# Mutating an antibody Fv against a bacterial DUF488 protein

The target is a bacterial protein of the DUF488 family, possibly a single domain of it. Its binding site is mostly helical, with neighboring loops, and mixes hydrophobic and charged side chains.

Target sequence: MMGTLYWKRIYDQVEPQDGFRILADRLWPRGITKEKAALGEWAKDIAPSSAIRQAYHREEMDYGHFSALYANELAENPAAPTFIKKIKTKLQTGNVTILYAVKEPEISHIPTLRAFIEKNIYNNAGQS

Starting Fv: VH: EVTLKESGPALVKPTQTLTLTCTFSGFSGSIDFIDVGWIRQPPGKALEWLANILLYNYKVYNPSLKNRLTISKDTSKNQVVLTMTNMDPVDTATYYCARIVMHSFAVWGQGTMVTVSS VL: DIQMTQSPSSLSASVGDRVTITCLASEDINGDIAWYQQKPGKAPKLLIYAADNLQSGVPSRFSGSGSGTDYTLTISSLQPEDFATYYCQQTYTLHYTFGGGTKVEIK

This is the structural model for those sequences.
């Protein structure tokens, strides 16, 4: 692994050190064009399902259940292996930045997604 | 291979409480980590979702029926239990349990017919 | 709750025909739809999840498509074992709802 994995808001300034830019939200963020976002990929299928996101947003589901259910979605998600492979490949030639829109990432899907990516890059998928 | 089997009474009188059990077999591990739903189908009619019990006992009920339904897991017996109060002849249906994977009912039990009549 | 309007309610077709069944959601469900096949006296069987993903063991003649509110199940060349009732289900909310079903009958 030669590159670094970064995490930042999509509204922050695009920087050369960002490398390959991946949006990890299901809905397109308000107030930014695809041109200005400078994405390498929009990985919306990796974001939480609309079902659990809406339940959490409506306060019908606490954060503990939301994060656990999202972790289970990632474990069962057919798009996850391709997503992990893409990150590993891009890290061989530069940096990768995971982008999100929320202002408070620590109470969002981001901690769960970060744990998932790190586990799969450094544990089972890191031996290829 | 994971299999599910519904069990409960074939005949229930109006106003009684129905208790249905979904028993899991053919796997090693705990049903604590398996998402389960219940679906019913009146004779000749469409499927109707009733309730789910998800990871860490997160429960979701059909809003039109939520006052009559209770869902729970009995991990020691590998069972999920559905209770439906105040049964009525319109509740006559085949009742299914199913394993949920990525919000879809991936594995179904064979179903159990419940008739509600005097 | 999200309503799923499935059409047609029934159709007659011959072996080898291309069959198309549609579901219209009452709001945008962003591809969060599943399709089931049910034969008489049997439990439903999952065919398609997340709009266009074929469940393991399901023949490739089945496919799903659509976006927004409009979704389609297609059987490219109908086989004798495909005469059944088909249901769609939205999975966009935790309050799942099914379509009314489409019965596919032999012509």
């Amino acid at each position: 692994m030669m590159g670094t994995l970064y995490w930042k808001r999509i509204y922050d300034q695009v920087e050369p050190q960002d490398g390959f830019r991946i949006l990890a939200d299901r809905l397109w963020p308000r107030g930014i064009t695809k041109e200005k976002a400078a994405l390498g990929e929009w990985a919306k299928d990796i974001a939480p399902s609309s079902a659990i996101r809406q339940a959490y947003h409506r306060e019908e589901m606490d954060y503990g259940h939301f994060s656990a259910l999202y972790a289970n979605e990632l474990a069962e998600n057919p798009a996850a292996p391709t997503f992990i492979k893409k990150i590993k490949t891009k890290l061989q030639t530069g940096n990768v930045t995971i982008l999100y829109a929320v202002k408070e990432p620590e109470i969002s899907h981001i901690p769960t997604l970060r744990a998932f990516i790190e586990k799969n890059i450094y544990n089972n998928a890191g031996q290829s | 291979e994971v299999t599910l089997k519904e069990s409960g009474p074939a005949l229930v009188k109006p106003t009684q409480t129905l208790t249905l059990t979904c028993t899991f077999s053919g796997f090693s591990g705990s049903i604590d980590f398996i998402d389960v739903g219940w679906i019913r189908q009146p004779p000749g009619k469409a499927l109707e979702w009733l309730a789910n019990i998800l990871l860490y006992n997160y429960k979701v009920y059909n809003p039109s029926l939520k006052n009559r339904l209770t869902i729970s897991k009995d991990t020691s017996k590998n069972q999920v239990v559905l209770t439906m109060t105040n049964m009525d002849p319109v509740d006559t249906a085949t009742y299914y349990c199913a394993r949920i994977v990525m919000h879809s009912f991936a594995v179904w039990g064979q179903g159990t017919m419940v008739t509600v009549s005097s | 709750d999200i309503q799923m309007t499935q059409s047609p309610s029934s159709l007659s077709a011959s072996v080898g025909d291309r069959v198309t069944i549609t579901c219209l959601a009452s709001e945008d469900i962003n591809g969060d739809i599943a399709w089931y096949q049910q034969k008489p006296g049997k439990a439903p069987k999952l065919l398609i999840y997340a709009a266009d993903n074929l469940q393991s063991g399901v023949p490739s003649r089945f496919s799903g498509s659509g976006s927004g509110t409009d979704y389609t199940l297609t059987i490219s060349s109908l086989q004798p074992e495909d005469f059944a009732t088909y249901y769609c289900q939205q999975t966009y909310t935790l309050h799942y709802t099914f379509g009314g079903g489409t019965k596919v009958e032999i012509k």

All structures and changes in binding described here are predictions, with no measurement behind them. Numbering runs sequentially along each chain rather than following an antibody scheme.

Initially, heavy-chain CDR-H2 lies against the target's His65, Leu69 and Asn72, while CDR-H3 meets its Ser49, Glu73 and Glu76. Light-chain CDR-L3 rests on target Ser50, Ala51 and Gln54. Each mutant is built from, and compared with, the best design so far.

## Heavy-chain His103Tyr and light-chain Asn30Tyr

With tyrosine at both positions, the mutant ranks far lower than the starting design, which is retained. Heavy-chain His103 normally hydrogen-bonds to target Ser49 and Glu73, while light-chain Asn30 only grazes target Arg26 and Ser50. The mutant cannot be placed reliably, so its contacts are unknown, but tyrosine may fit the histidine's polar site poorly.

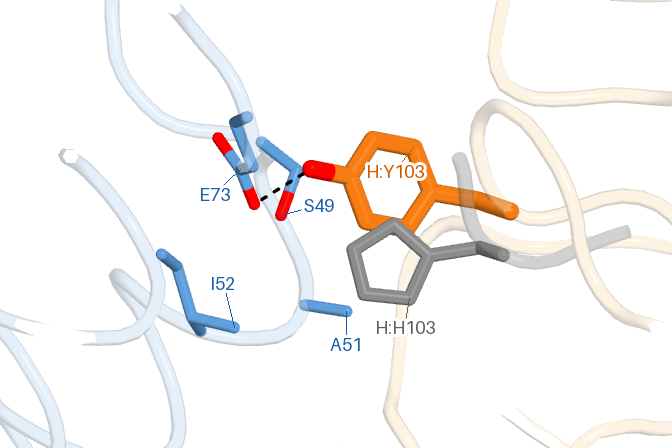
Heavy-chain His103Tyr, with the old side chain gray, the new one orange, and target Ser49, Ala51, Ile52 and Glu73 blue. Each close-up shows one of several predicted models, with close polar atoms joined by dashes; a bond that most other predictions lack is treated as absent in the text.

## Heavy-chain Asp35Ala and light-chain Asn30Asp

This pair ranks higher, and both mutations are carried forward. Light-chain Asp30 forms salt bridges with target Arg26 and Lys44, where the neutral asparagine makes little contact. Heavy-chain position 35 gives up a marginal contact with target Asn72, and heavy-chain Leu55 leaves target Leu69. Charge complementarity is a plausible explanation, although neither mutation is tested alone.

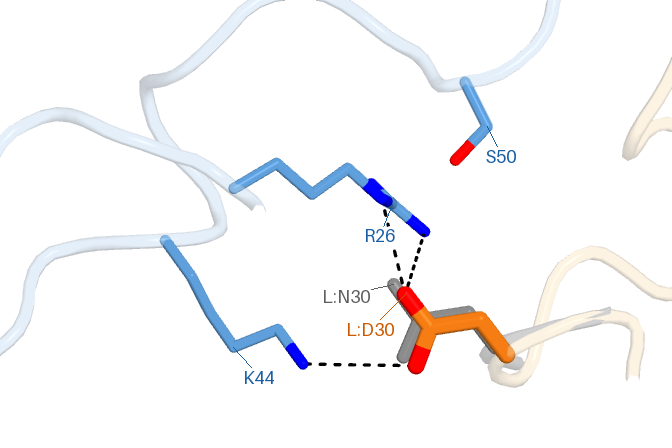
Light-chain Asn30Asp beside target Arg26, Lys44 and Ser50.

## Light-chain Asp30Leu and Asp32Phe

Making both positions hydrophobic is far inferior by the score, so the aspartates stay. In the best design so far, both form salt bridges with target Arg26, and light-chain Asp30 also pairs with target Lys44. No dependable pose emerges for the mutant, perhaps because this basic patch loses its acidic partners.

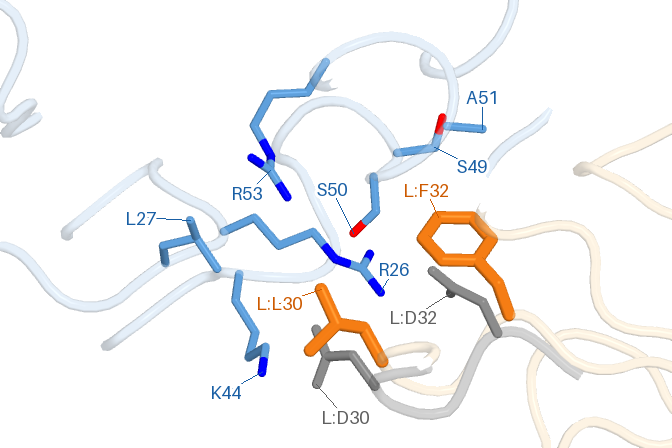
Light-chain Asp30Leu and Asp32Phe overlaid on the earlier pose, near target Arg26, Lys44 and Arg53.

## Light-chain Asp32Trp and Tyr92Arg

The tryptophan and arginine mutant ranks far lower and is discarded. It removes light-chain Asp32's salt bridge to target Arg26. It also replaces light-chain Tyr92, which lies against target Ser50 and Gln54 and hydrogen-bonds through its backbone to target Ala51 and Gln54. The new arrangement is uncertain, but added bulk and positive charge may suit this basic neighborhood badly.

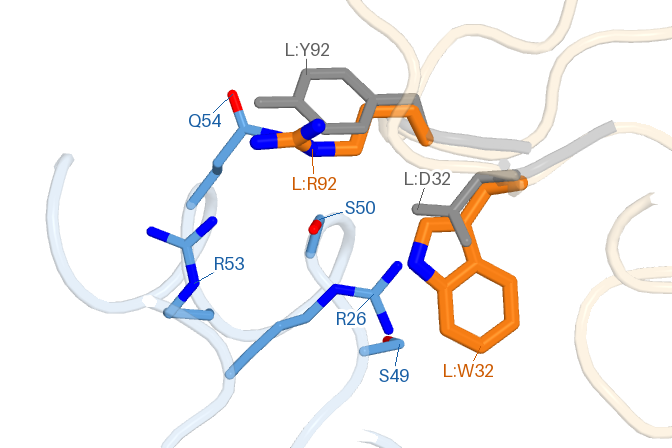
Light-chain Tyr92Arg and Asp32Trp laid onto the earlier pose, with target Arg26, Ser50, Arg53 and Gln54.

## Heavy-chain Val101Tyr and light-chain Leu94Trp

Introducing these aromatic residues drops the ranking sharply, and neither is kept. Heavy-chain Val101 ordinarily sits against target Glu76, and light-chain Leu94 against target Ala51. One or both rings may be too large, though without a trustworthy pose, crowding remains a guess.

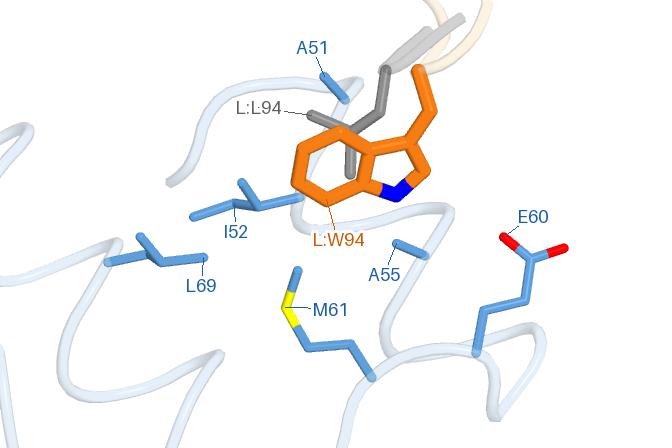
Light-chain Leu94Trp superimposed on the earlier pose, among target Ala51, Ile52, Ala55 and Met61.

## Heavy-chain Asn57Ile and Val101Ile

The double isoleucine mutant ranks about the same and is not adopted. Heavy-chain Ile57 makes fuller contact with target His65, and neighboring CDR-H2 residues gain packing against target Ala68 and Leu69. However, heavy-chain Ile101 only brushes target Glu76, heavy-chain Met102 loses its backbone hydrogen bond to that glutamate, and heavy-chain Tyr56 loses its contacts with target His65 and Ala68. Gains and losses appear to cancel.

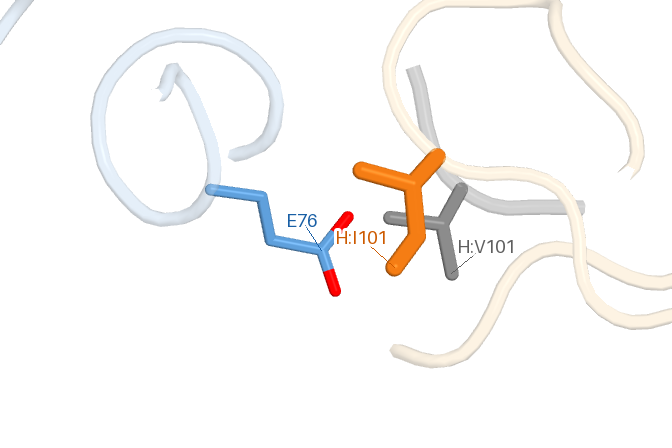
Heavy-chain Val101Ile next to target Glu76.

## Heavy-chain Leu55Val and Tyr56Ala

Shortening both side chains is superior by the score, making this the best design so far. Heavy-chain Val55 keeps the contact with target Asn72 and adds target Leu69, which heavy-chain Tyr58 now reaches too. Heavy-chain Ala56 gives up packing against target Ala68 but retains the backbone hydrogen bond to target His65, which needs no ring. Smaller residues may let the loop settle against the helix, outweighing heavy-chain Met102's lost backbone bond to target Glu76.

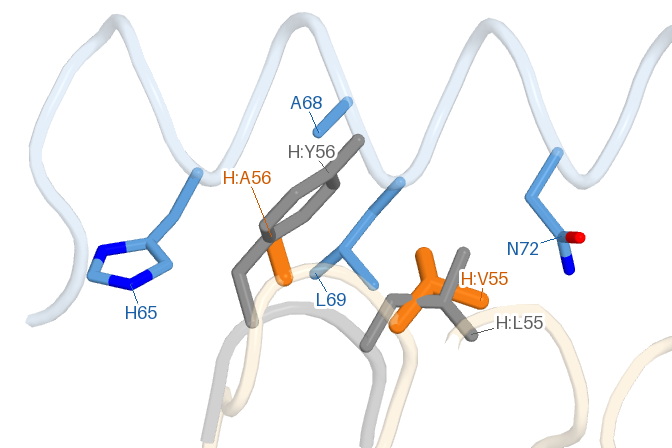
Heavy-chain Leu55Val and Tyr56Ala with target His65, Ala68, Leu69 and Asn72.

## Heavy-chain Met102Tyr and light-chain Asp32Leu

These mutations leave the ranking essentially level and are set aside. Heavy-chain Tyr102 trades packing against target Glu73 for Pro78, and hydrogen-bonds to target Asn77 and, through its backbone, Glu76. In exchange, light-chain position 32 loses its salt bridge to target Arg26, heavy-chain His103 loses its hydrogen bonds, and light-chain Tyr92 loses its bond to target Gln54. That salt bridge thus seems dispensable, at least when other contacts are gained.

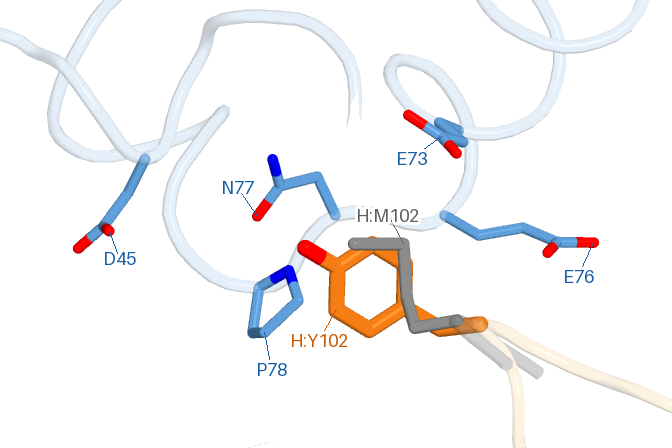
Heavy-chain Met102Tyr among target Glu73, Glu76, Asn77 and Pro78.

## Heavy-chain Val101Glu and light-chain Asp30Glu

With glutamate at both sites, the design ranks lower and is dropped. Light-chain Glu30 still pairs with target Arg26, exchanges target Lys44 for Arg53, and adds hydrogen bonds to target Arg26 and Ser50. Heavy-chain Glu101 scarcely meets target Glu76, and heavy-chain Met102 moves from target Glu73 to Pro78. Repulsion from target Glu76 may outweigh the light chain's new bonds.

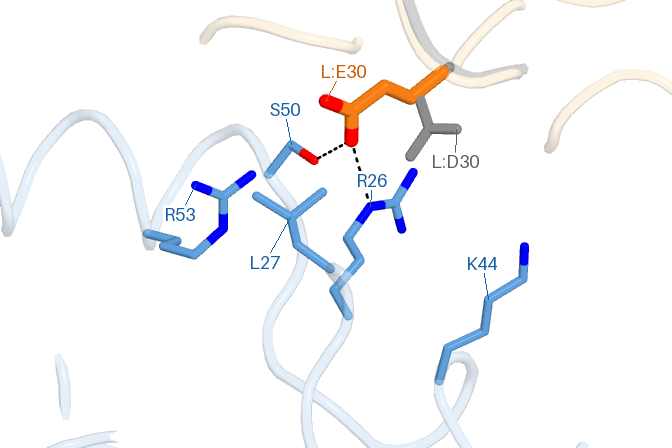
Light-chain Asp30Glu near target Arg26, Lys44, Ser50 and Arg53.

## Heavy-chain His103Ile and light-chain Thr93Tyr

This combination is inferior by the score and goes no further. Heavy-chain Ile103 touches target Ser49 but cannot reproduce histidine's hydrogen bonds to that serine and target Glu73. Light-chain Tyr93 packs against target Gln54 and Arg58, where threonine offers little, and light-chain Asp32 gains a hydrogen bond to target Ser50. These additions apparently fail to replace the histidine's polar contacts.

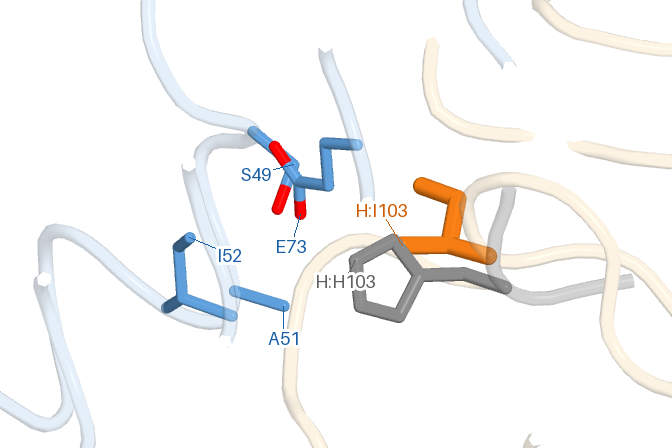
Heavy-chain His103Ile with target Ser49, Ala51, Ile52 and Glu73.

## Heavy-chain Tyr58Phe and Met102Arg

The mutant roughly ties with the best design so far, which stays. Heavy-chain Phe58 preserves ring packing against target Met61, His65 and Leu69 but lacks the hydroxyl that bonds to the backbone of target Glu60. Heavy-chain Arg102 exchanges target Glu73 and Asn77 for Pro78 and gains a backbone hydrogen bond to target Glu76. Despite the nearby acids, it shows no salt bridge.

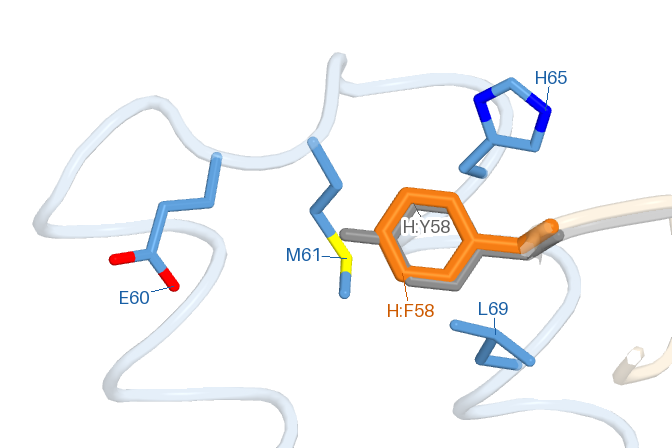
Heavy-chain Tyr58Phe beside target Glu60, Met61, His65 and Leu69.

## Light-chain Thr93Val and Leu94Phe

The ranking hardly moves with this pair, and neither mutation is retained. Light-chain Val93 is as peripheral as threonine, while light-chain Phe94 extends its packing from target Ala51 to Ile52, Ala55 and Met61. Light-chain Asp32 gains a hydrogen bond to target Ser50 as light-chain Tyr92 loses its bond to target Gln54. Broader hydrophobic contact brings no clear predicted benefit here.

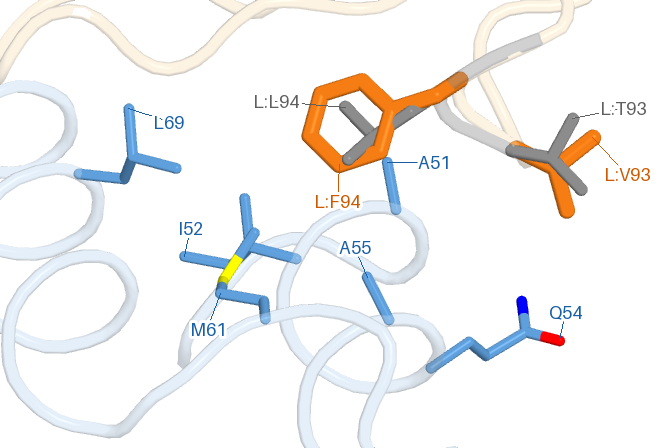
Light-chain Leu94Phe and Thr93Val near target Ala51, Ile52, Gln54, Ala55 and Met61.

## Heavy-chain Leu54Glu and light-chain Tyr92Pro

Far inferior by the score, this mutant is rejected. Heavy-chain Glu54 nearly loses contact with target Leu69, light-chain Pro92 keeps none of tyrosine's steady contacts, and the Fv shifts on the target. A charge facing a hydrophobic residue could be responsible, as could proline, which removes the aromatic ring and constrains the backbone.

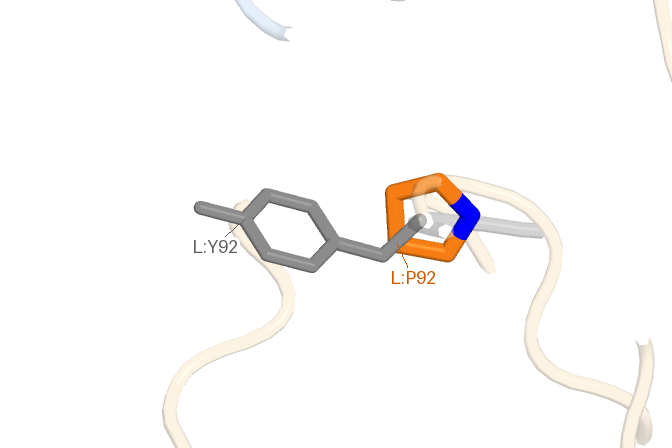
Light-chain Tyr92Pro, with the old binder laid onto the new pose and no target residue near enough to draw.

## Heavy-chain Leu54Tyr and Ile100Thr

Together these mutations rank higher, and both are kept. Like the residues they replace, heavy-chain Tyr54 rests on target Leu69 and heavy-chain Thr100 skims target Glu76. The differences lie elsewhere in the heavy chain: Phe33 gains a backbone hydrogen bond to target Asn72, Val55 reaches target Ala68, His103 meets target Ala51, and Met102 leaves target Glu76. The mutated residues' own contacts do not explain the gain, which may reflect small loop adjustments.

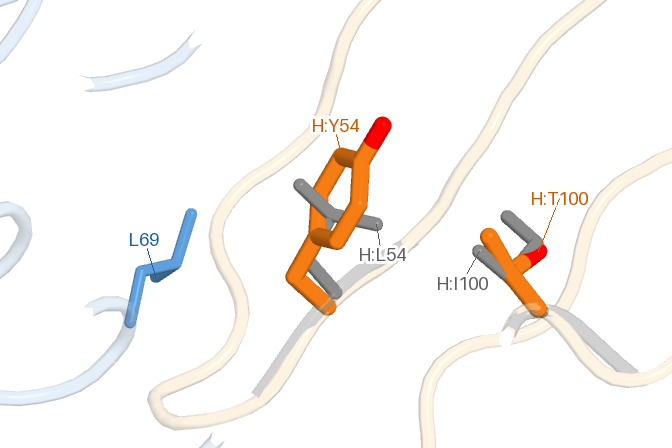
Heavy-chain Leu54Tyr and Ile100Thr with target Leu69.

## The resulting design

This last mutant is the best overall, ranking far higher than the start, with a confidently predicted interface. It carries heavy-chain Asp35Ala, Leu54Tyr, Leu55Val, Tyr56Ala and Ile100Thr, plus light-chain Asn30Asp.

Final Fv: VH: EVTLKESGPALVKPTQTLTLTCTFSGFSGSIDFIAVGWIRQPPGKALEWLANIYVANYKVYNPSLKNRLTISKDTSKNQVVLTMTNMDPVDTATYYCARTVMHSFAVWGQGTMVTVSS VL: DIQMTQSPSSLSASVGDRVTITCLASEDIDGDIAWYQQKPGKAPKLLIYAADNLQSGVPSRFSGSGSGTDYTLTISSLQPEDFATYYCQQTYTLHYTFGGGTKVEIK

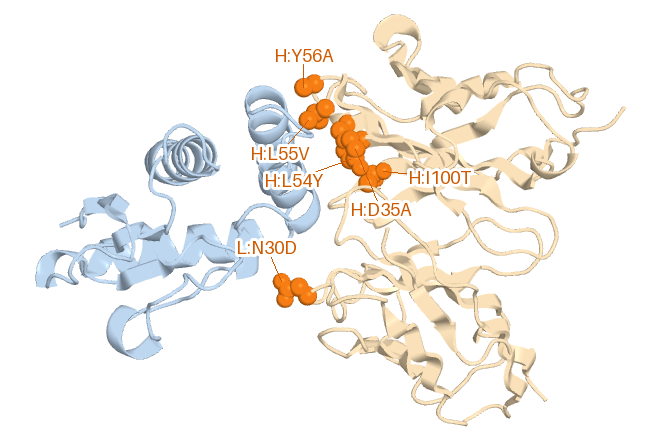
The whole final complex, with the target pale blue, the binder pale orange and side chains that differ from the start as orange spheres.

## What this target wants from a binder

Because the mutations come in pairs, preferences at individual positions are inferences. Around target Leu69, the predictions favor an uncharged heavy-chain surface: tyrosine at 54, small residues at 55 and 56, and an aromatic ring at 58. They favor heavy-chain His103 for hydrogen bonding to target Ser49 and Glu73, and compact heavy-chain Val101 against target Glu76, which also forms a salt bridge with heavy-chain Arg99 in the final model. Heavy-chain position 102 appears more tolerant.

On the light chain, the predictions favor aspartates at 30 and 32 facing target Lys44 and Arg26, tyrosine at 92 along target Ser50, Ala51 and Gln54, and leucine or phenylalanine at 94.

The lower-ranking mutants argue against removing both light-chain aspartates, replacing light-chain Tyr92 or heavy-chain His103, and putting glutamate at heavy-chain 54 or 101. Tryptophan at light-chain 32 or 94 and tyrosine at heavy-chain 101 also appear only in designs predicted to fare much worse.